Nanobody mutations against a DUF523 domain-containing protein

A phenylalanine, set in a loop among asparagine, serine and glycine, was the most distinctive residue of the site. The target was a DUF523 domain-containing protein from Paludibacter sp., possibly a single domain of it, and the binder was a 118-residue nanobody. The structures and binding effects described here may be plausible, but all were computed and none was measured.

Target sequence: MKLCSSCLLGLVCRYNGESVPHEKVLRLAEEEVLIPVCPEQMGGLPTPRPAVELKNGRAITSDGEDITANFEAGARQVLEIARLYGIATVILKQRSPSCGCGQVYDGNFSGSVVPGNGITAQLLLDNGIKVLTEEDL

Starting nanobody: QVQLQESGGGLVQAGGSLRLSCAGSGRTDSIDNMAWFRQAPGKEREFVSSISIGTGNTVYRDSVKGRFTIARDNAANAVYLQMNSLKPEDTAVYYCAALDYDRDKQYWGQGTQVTVSS

Structure prediction before any mutation:
């Protein structure tokens, strides 16, 4: 049993009101239970919502608003779910400002990618949970 | 596929202006953001400006704020960069880029040369 970014399972939860179902994730869901999570919605953010990139450790909207508190609240909820079900491994959406592992966008909303972790991914790593992305499958 | 073609580059004296255009063709309906980058000889490609297609929100590199303006013309499937008060350090090849966040794809044009003489 693993947690999984809900958009990879086809749930309509991304900032733009869409999903990004991933073929390998969907096949894995046929073999084991994948619990869908969306840290941004769990942090109280609506769908749709402004795009967000990380800048200097802060979650900044394309309008310049700092919504890091929402991202941190959602990350804590994901960690609590992981603890509740004894989750050792999660599958998170790569390059997401919440979920990216090893890669995030650079805060300029331009498509440039830099090393780094999303706020949820970093919290889970700090708590001994293995983080995979759809690109690791 | 998305294809991008830049135009409007050239030679201009310091303090002058240029307007760059980037025409998009192909499957442009999935593009979330468009951006301008530039690369001077011997330097890394650097971000200049971006615009959200859905909201019109813009981001600028600090060094061009107040001098450059990015805009989109949805009817023309085009993005423009109005460059005012040009300086010699603005000399570079300017590239248009388009980003499809859902597909994690970034598309690039061929570039247009901007040269600012002192």
């Amino acid at each position: 049993m693993k947690l999984c970014s809900s958009c990879l399972l086809g749930l309509v939860c991304r900032y733009n009101g869409e999903s990004v179902p991933h073929e390998k994730v969907l096949r894995l869901a046929e073999e084991e239970v994948l619990i869908p999570v969306c840290p941004e919605q769990m942090g109280g953010l609506p769908t749709p919502r402004p795009a967000v990139e990380l800048k200097n450790g802060r979650a900044i909207t394309s309008d310049g608003e700092d919504i890091t508190a929402n991202f941190e609240a959602g990350a804590r909820q994901v960690l609590e779910i992981a603890r509740l079900y004894g989750i050792a491994t999660v599958i998170l959406k790569q390059r997401s400002p919440s979920c990216g592992c090893g890669q995030v966008y650079d805060g300029n909303f331009s498509g440039s990618v830099v090393p780094g972790n999303g706020i949820t991914a970093q919290l889970l790593l700090d708590n001994g949970i293995k983080v995979l992305t759809e690109e690791d499958l | 596929q998305v294809q991008l073609q830049e135009s409007g580059g050239g030679l201009v004296q310091a303090g002058g202006s240029l307007r760059l255009s980037c025409a998009g063709s192909g499957r442009t309906d999935s593009i979330d953001n468009m951006a301008w980058f530039r690369q001077a000889p011997g330097k890394e490609r650097e971000f200049v400006s971006s615009i959200s297609i859905g909201t019109g929100n813009t981001v600028y590199r600090d060094s061009v704020k107040g001098r450059f303006t990015i805009a989109r013309d949805n009817a023309a499937n085009a993005v423009y960069l109005q460059m005012n008060s040009l300086k010699p350090e603005d000399t570079a090849v300017y590239y248009c880029a388009a980003l499809d966040y859902d597909r994690d794809k970034q598309y690039w044009g061929q570039g247009t040369q901007v040269t600012v003489s002192s």

Residues were numbered sequentially along each chain, with no antibody numbering scheme. Each candidate was made from the baseline, the best design up to that point, and compared with it. The first baseline was the starting nanobody, which could not be placed reliably on the target.

In this model, D32Y appeared to leave the binder worse at binding the target. The mutation replaced a small acid in CDR1 with a large aromatic ring. Neither version had a dependable binding position, so contacts could not explain the decline, and D32 stayed.

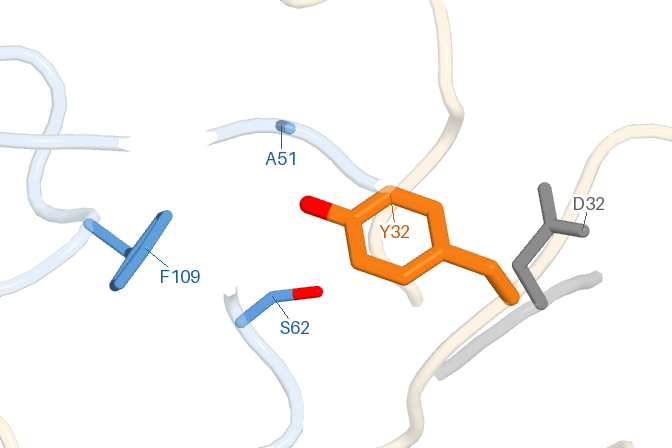
D32Y near target A51, S62 and F109, with the old binder laid onto the new pose, the old side chain in gray, the new one in orange and target residues in blue. Only one of the repeated predictions is pictured each time, with dashes for its possible hydrogen bonds; the discussion ignores those that don't recur across predictions.

A quick pass on D102I, in CDR3, suggested that it hurt predicted binding. A charge gave way to a branched hydrophobic side chain, but the binder's placement was uncertain both before and after. The candidate was dropped.

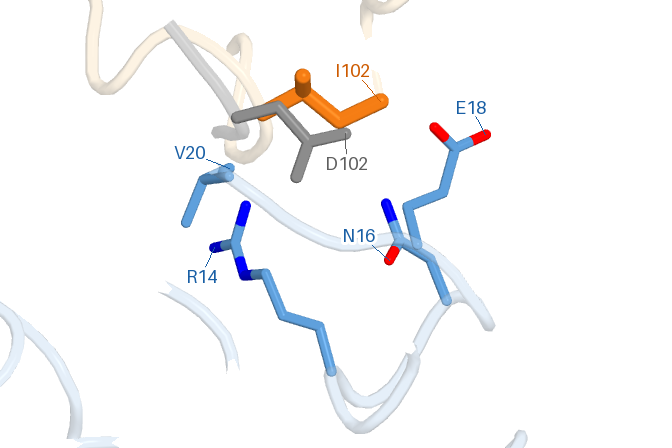
D102I with target R14, N16, E18 and V20.

In the L99Q variant, the binder's modelled hold on the target was weaker. This CDR3 mutation put a polar amide in place of a hydrocarbon side chain. Again there were no trustworthy contacts to compare, and L99 was retained.

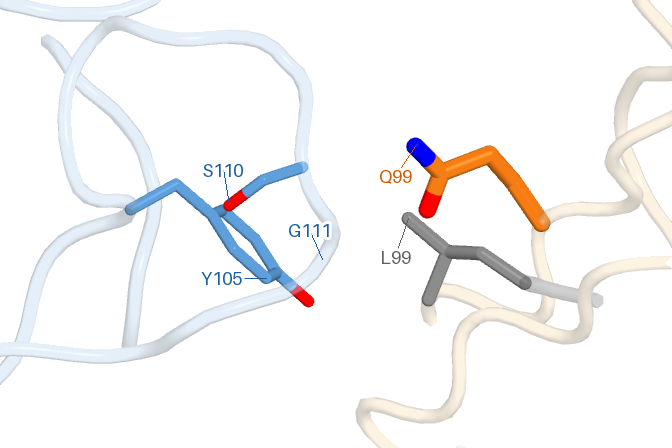
L99Q with target Y105, S110 and G111.

Introducing D104G brought a decline in predicted binding. It removed a negative charge from CDR3 and gave the backbone more freedom. With the complex still ill defined, the two effects could not be separated, and the baseline stood.

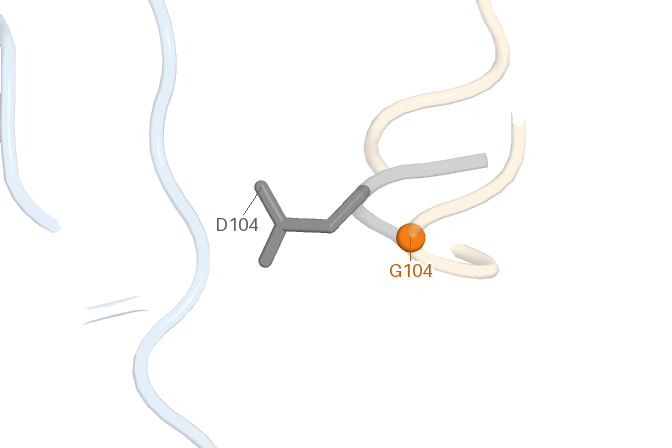
D104G, with the old binder laid onto the new pose and no target residue near enough to draw.

For Q106R, computed binding improved greatly relative to the baseline. The nanobody now took up a well-defined position, in which R106 of CDR3 hydrogen-bonded to the backbone of target S110 and G111, lay against G111 and formed a hydrogen bond with S112. Small residues leave a loop's backbone accessible, and arginine's reach and multiple donors probably suited that surface. Q106R was carried forward.

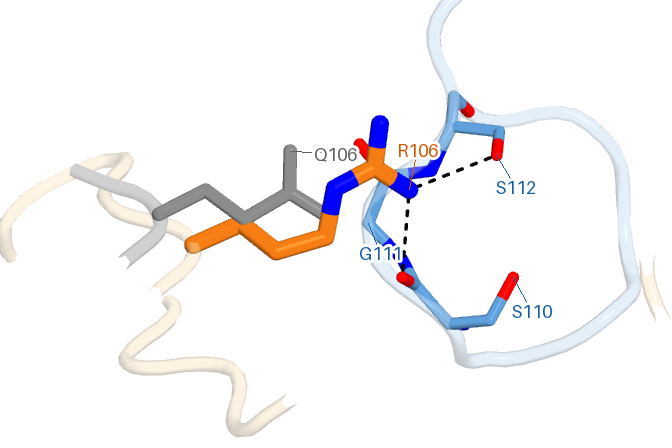
Q106R with target S110, G111 and S112.

Y101S appeared to leave the binder far worse at binding in the model. In the baseline, Y101 of CDR3 rested against target Y15 and Y105 and hydrogen-bonded to E53, on a strand. With serine, the defined pose was lost. Serine kept a hydroxyl, but presumably lacked both the ring to meet the tyrosines and the length to reach the glutamate. Y101 stayed.

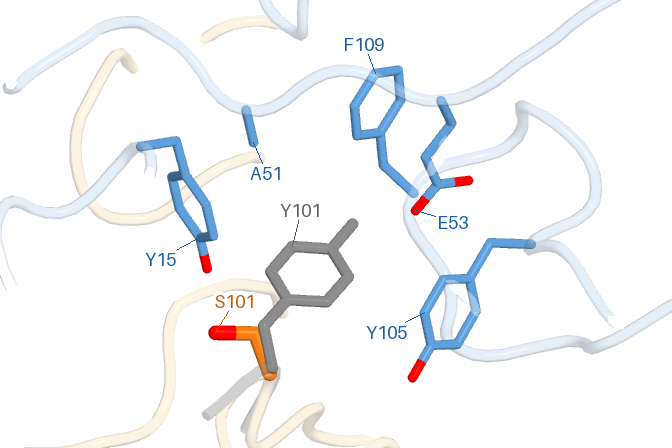
Y101S laid onto the earlier design's pose, with target Y15, A51, E53, Y105 and F109.

A look at Y101L together with R106I suggested that the pair badly hurt predicted binding. The binder no longer docked reliably. Neither new side chain could form hydrogen bonds, as Y101 had with target E53 and R106 had with the S110 to S112 stretch. The loss could not be assigned to either mutation alone, and both were discarded.

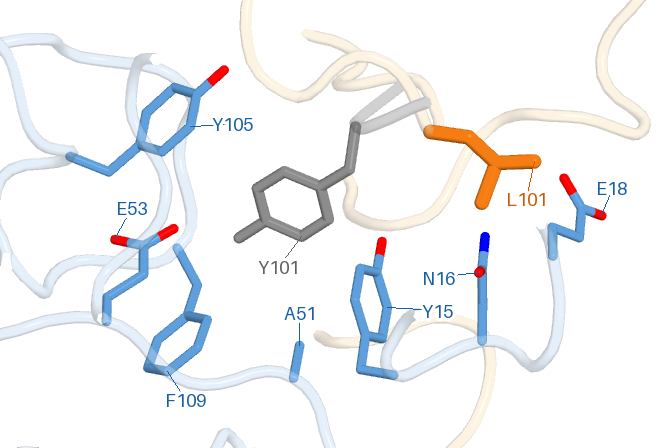
Y101L laid onto the earlier design's pose, with target residues including Y15, E53, Y105 and F109.

In the S50Q variant, the predicted hold on the target was much weaker. S50, in CDR2, had hydrogen-bonded to the backbone of target N108, whereas the glutamine version had no settled placement. Glutamine can also donate a hydrogen bond, so its extra length was the likelier problem at such a close approach. S50 was kept.

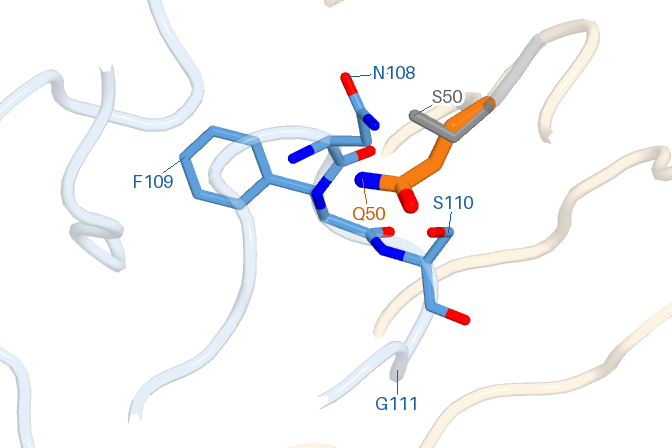
S50Q laid onto the earlier design's pose, with target N108, F109, S110 and G111.

Introducing Y101R produced a steep decline in computed binding. Arginine might in principle have paired with target E53, but the model gave no credible pose. Since neither a small hydroxyl nor a long cation had replaced Y101 successfully, the position seemed to favor a rigid ring against target Y15 and Y105, with a polar tip for E53. The baseline was unchanged.

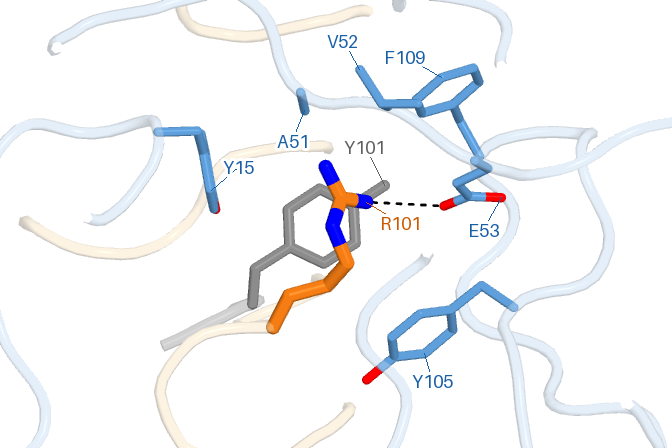
Y101R with target Y15, A51, V52, E53, Y105 and F109.

With R106T, predicted binding persisted at about the baseline level. Threonine kept the contact with target G111 and the hydrogen bond to its backbone, but gave up the bonds to S110 and S112. Elsewhere, binder F37 gained contact with target S112, binder L99 with target Y105, and binder Y101 with target A51. These gains may have offset the losses, so arginine was not the only workable residue here. With no clear advantage to threonine, R106 remained.

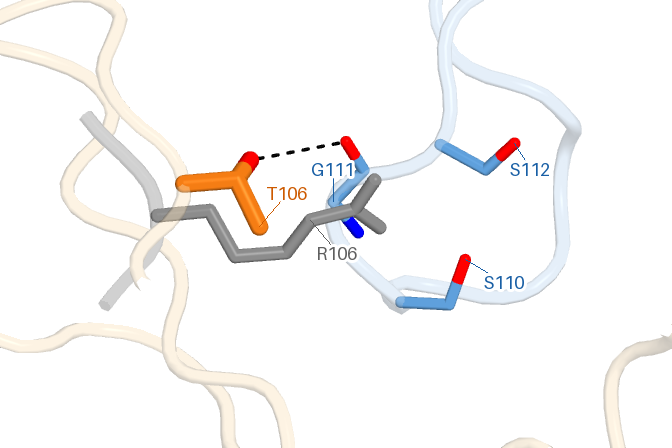
R106T with target S110, G111 and S112.

In the model, D102G appeared to make the binder better at binding the target. D102 had formed a salt bridge with target R14 and a hydrogen bond with N16, but it also sat close to the like charge of E18. G102 held R14 through a backbone hydrogen bond instead. Binder T55 gained contact with target D63, and binder Y101 traded target Y105 for A51 and F109, while binder D104 lost its salt bridge to target K93.

Relief of the repulsion may have helped. However, D102I had also removed the charge and had fared worse in the starting design, so glycine's small size or flexibility probably mattered too. D102G joined the baseline.

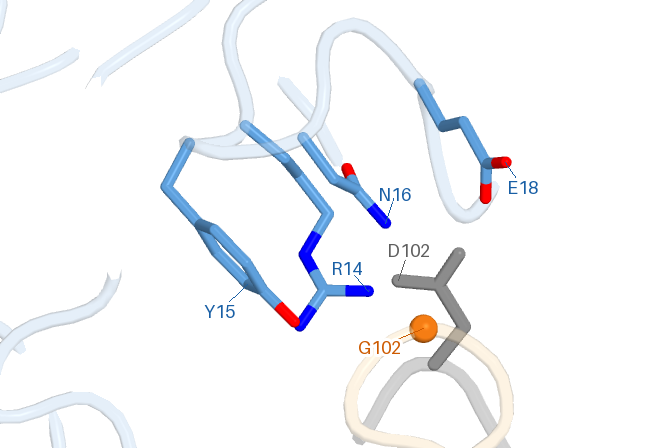
D102G with target R14, Y15, N16 and E18.

A quick pass on R106S pointed to severe harm to predicted binding. The arginine's bonds to target S110, G111 and S112 gave way to an undefined complex. Threonine had been tolerated, so its extra methyl group may have supplied packing that serine could not, although it had been tested before D102G was added. R106 was retained.

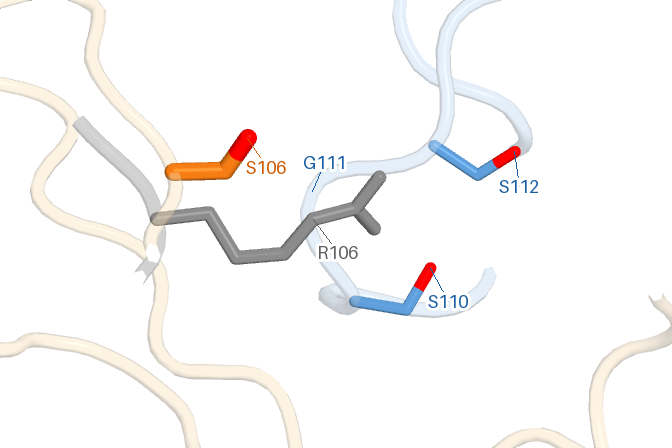
R106S with target S110, G111 and S112.

In the L99G variant, the computed hold on the target was far weaker. L99 had lain against target S110 and G111, and without its side chain the binder found no dependable position. Glycine probably left a gap against this loop and may also have loosened CDR3. The candidate was set aside.

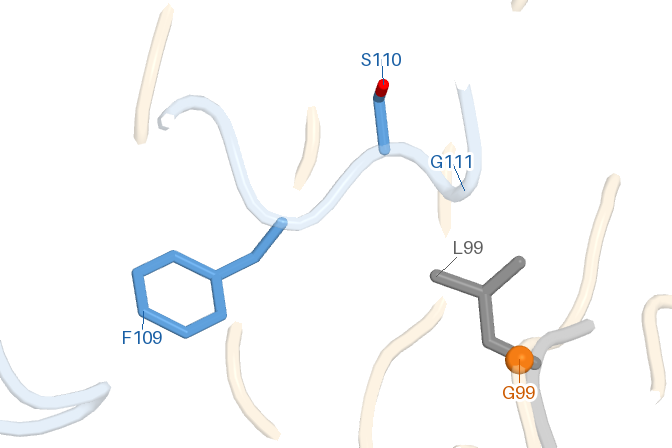
L99G with target F109, S110 and G111.

Introducing N57G gave an improvement in modelled binding. N57, in CDR2, had hydrogen-bonded to the backbone of target S62 and pressed against S62 and D63, both of which G57 only grazed. Nearby, binder T55 gained a hydrogen bond to S62. Binder Y101 returned to target Y105 and left F109, and binder L99 lost contact with target S110. Removing the asparagine may have let CDR2 settle more comfortably, with T55 taking over the polar role. N57G was carried forward.

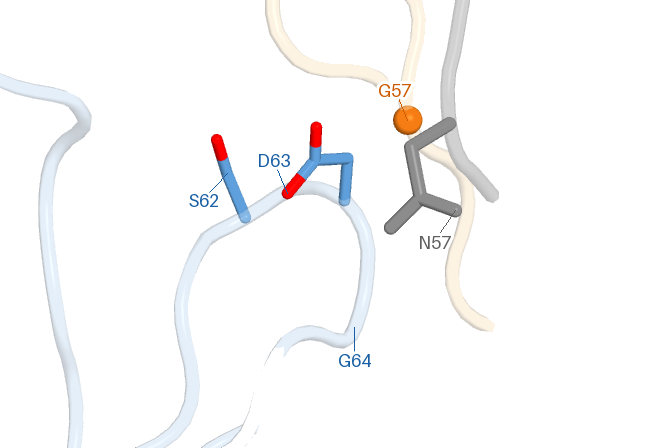
N57G with target S62, D63 and G64.

For G54D combined with L99V, predicted binding improved on the baseline. In CDR2, G54 had made no consistent contact, and D54 only brushed target S62. In CDR3, L99 had been touching target G111, whereas V99 lay against both S110 and G111. Binder V59 also gained contact with target N108. A compact hydrophobic side chain plausibly fitted the loop well, but neither mutation was tested alone, so the credit belonged to the pair. Both entered the baseline.

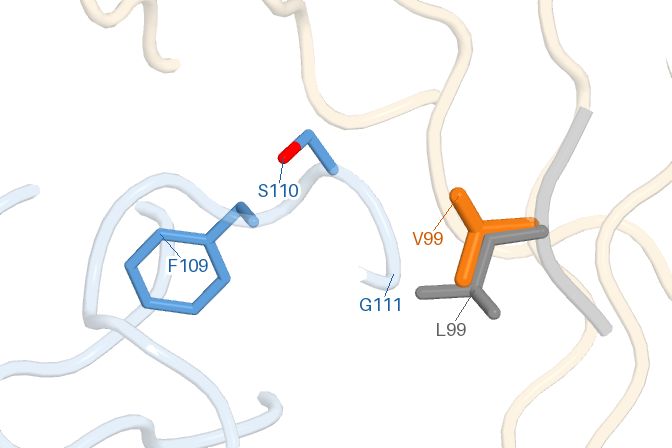
L99V with target F109, S110 and G111.

D32I appeared to leave the binder worse at binding the target in this model. D32 had both touched target Y15 and hydrogen-bonded to it, and isoleucine kept only the touch. Together with the earlier decline for D32Y, this suggested that a small hydrogen-bond acceptor suited the position better than added hydrophobic surface. D32 stayed.

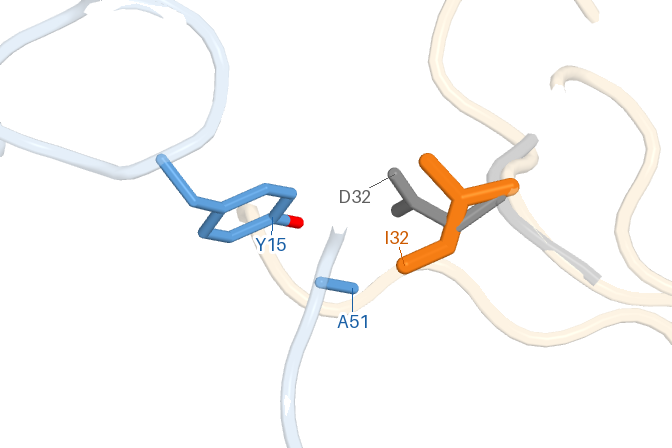
D32I with target Y15 and A51.

A look at V99D suggested that it hurt predicted binding sharply. V99 had sat against target S110 and G111, and with aspartate the placement became unreliable. The two side chains are similar in size, so the likely cost was burying a charge against an uncharged stretch of loop. That reading also fitted the decline with polar glutamine. V99 was kept.

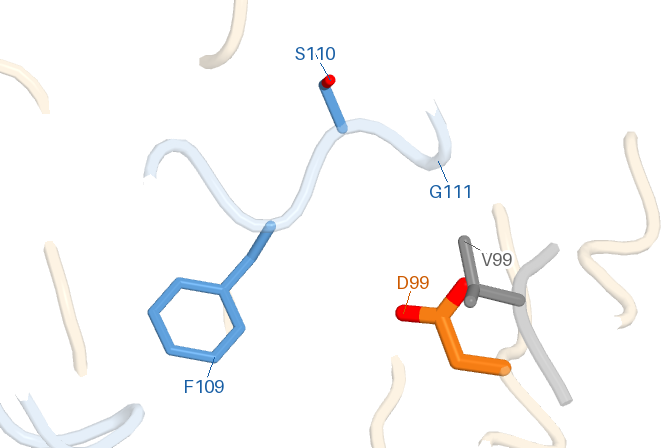
V99D with target F109, S110 and G111.

In the N33H variant, the modelled hold on the target was essentially unchanged. N33, in CDR1, had rested on target F109 and hydrogen-bonded to its backbone. Histidine kept the contact without the bond, and its ring may have made up the difference against the phenylalanine. The baseline kept N33.

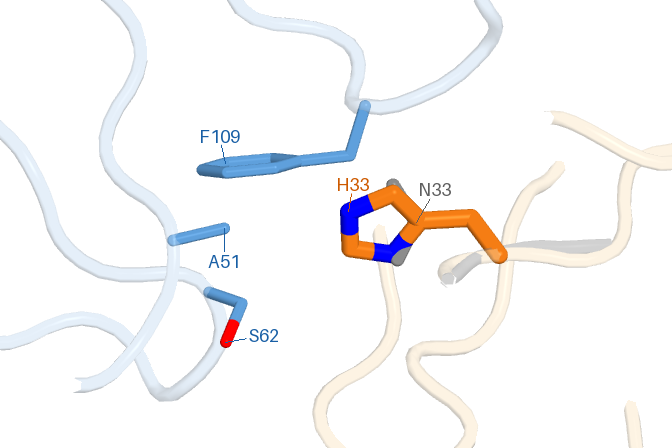
N33H with target A51, S62 and F109.

The best design overall carried G54D, N57G, L99V, D102G and Q106R. It was predicted to bind far better than the starting nanobody, with a confidently modelled interface.

Final nanobody: QVQLQESGGGLVQAGGSLRLSCAGSGRTDSIDNMAWFRQAPGKEREFVSSISIDTGGTVYRDSVKGRFTIARDNAANAVYLQMNSLKPEDTAVYYCAAVDYGRDKRYWGQGTQVTVSS

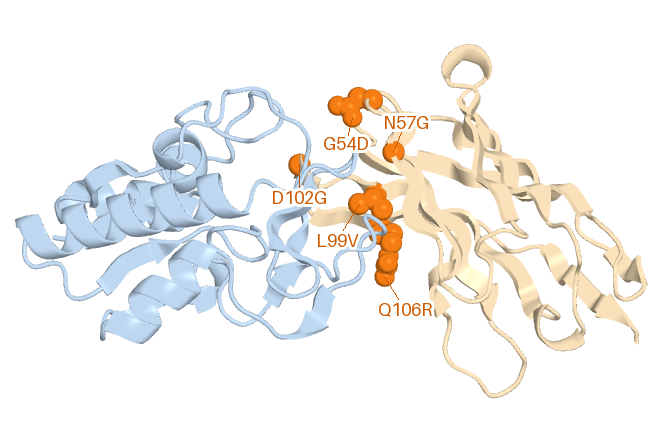
The whole final complex, with the target in pale blue, the binder in pale orange and the side chains that differ from the start as orange spheres.

The predictions favored a binder that wrapped the target loop from N108 to S112 and hydrogen-bonded to its backbone. On the binder, that meant a small donor at position 50, a compact hydrophobic residue at 99, asparagine or histidine at 33, and arginine at 106, where threonine was comparable in the one background tested. Binder A35, V59 and the framework residues F37 and F47 completed the packing around this loop, though none was varied.

Beside the loop, the models favored tyrosine at binder position 101 to meet target Y15, Y105 and E53, and aspartate at 32 to bond with target Y15. An acid at binder 104 suited target K93 and R95, forming salt bridges with both in the final complex, along with a hydrogen bond to target Y105. Glycine was preferred at binder 102, near target R14 and E18, and at 57, where neighboring T55 engaged target S62 and D63.

The predictions argued against replacing Y101, lengthening S50, removing the acid at 104, shrinking 106 to serine, putting glycine or a polar or charged side chain at 99, and adding hydrophobic bulk at 32 or 102.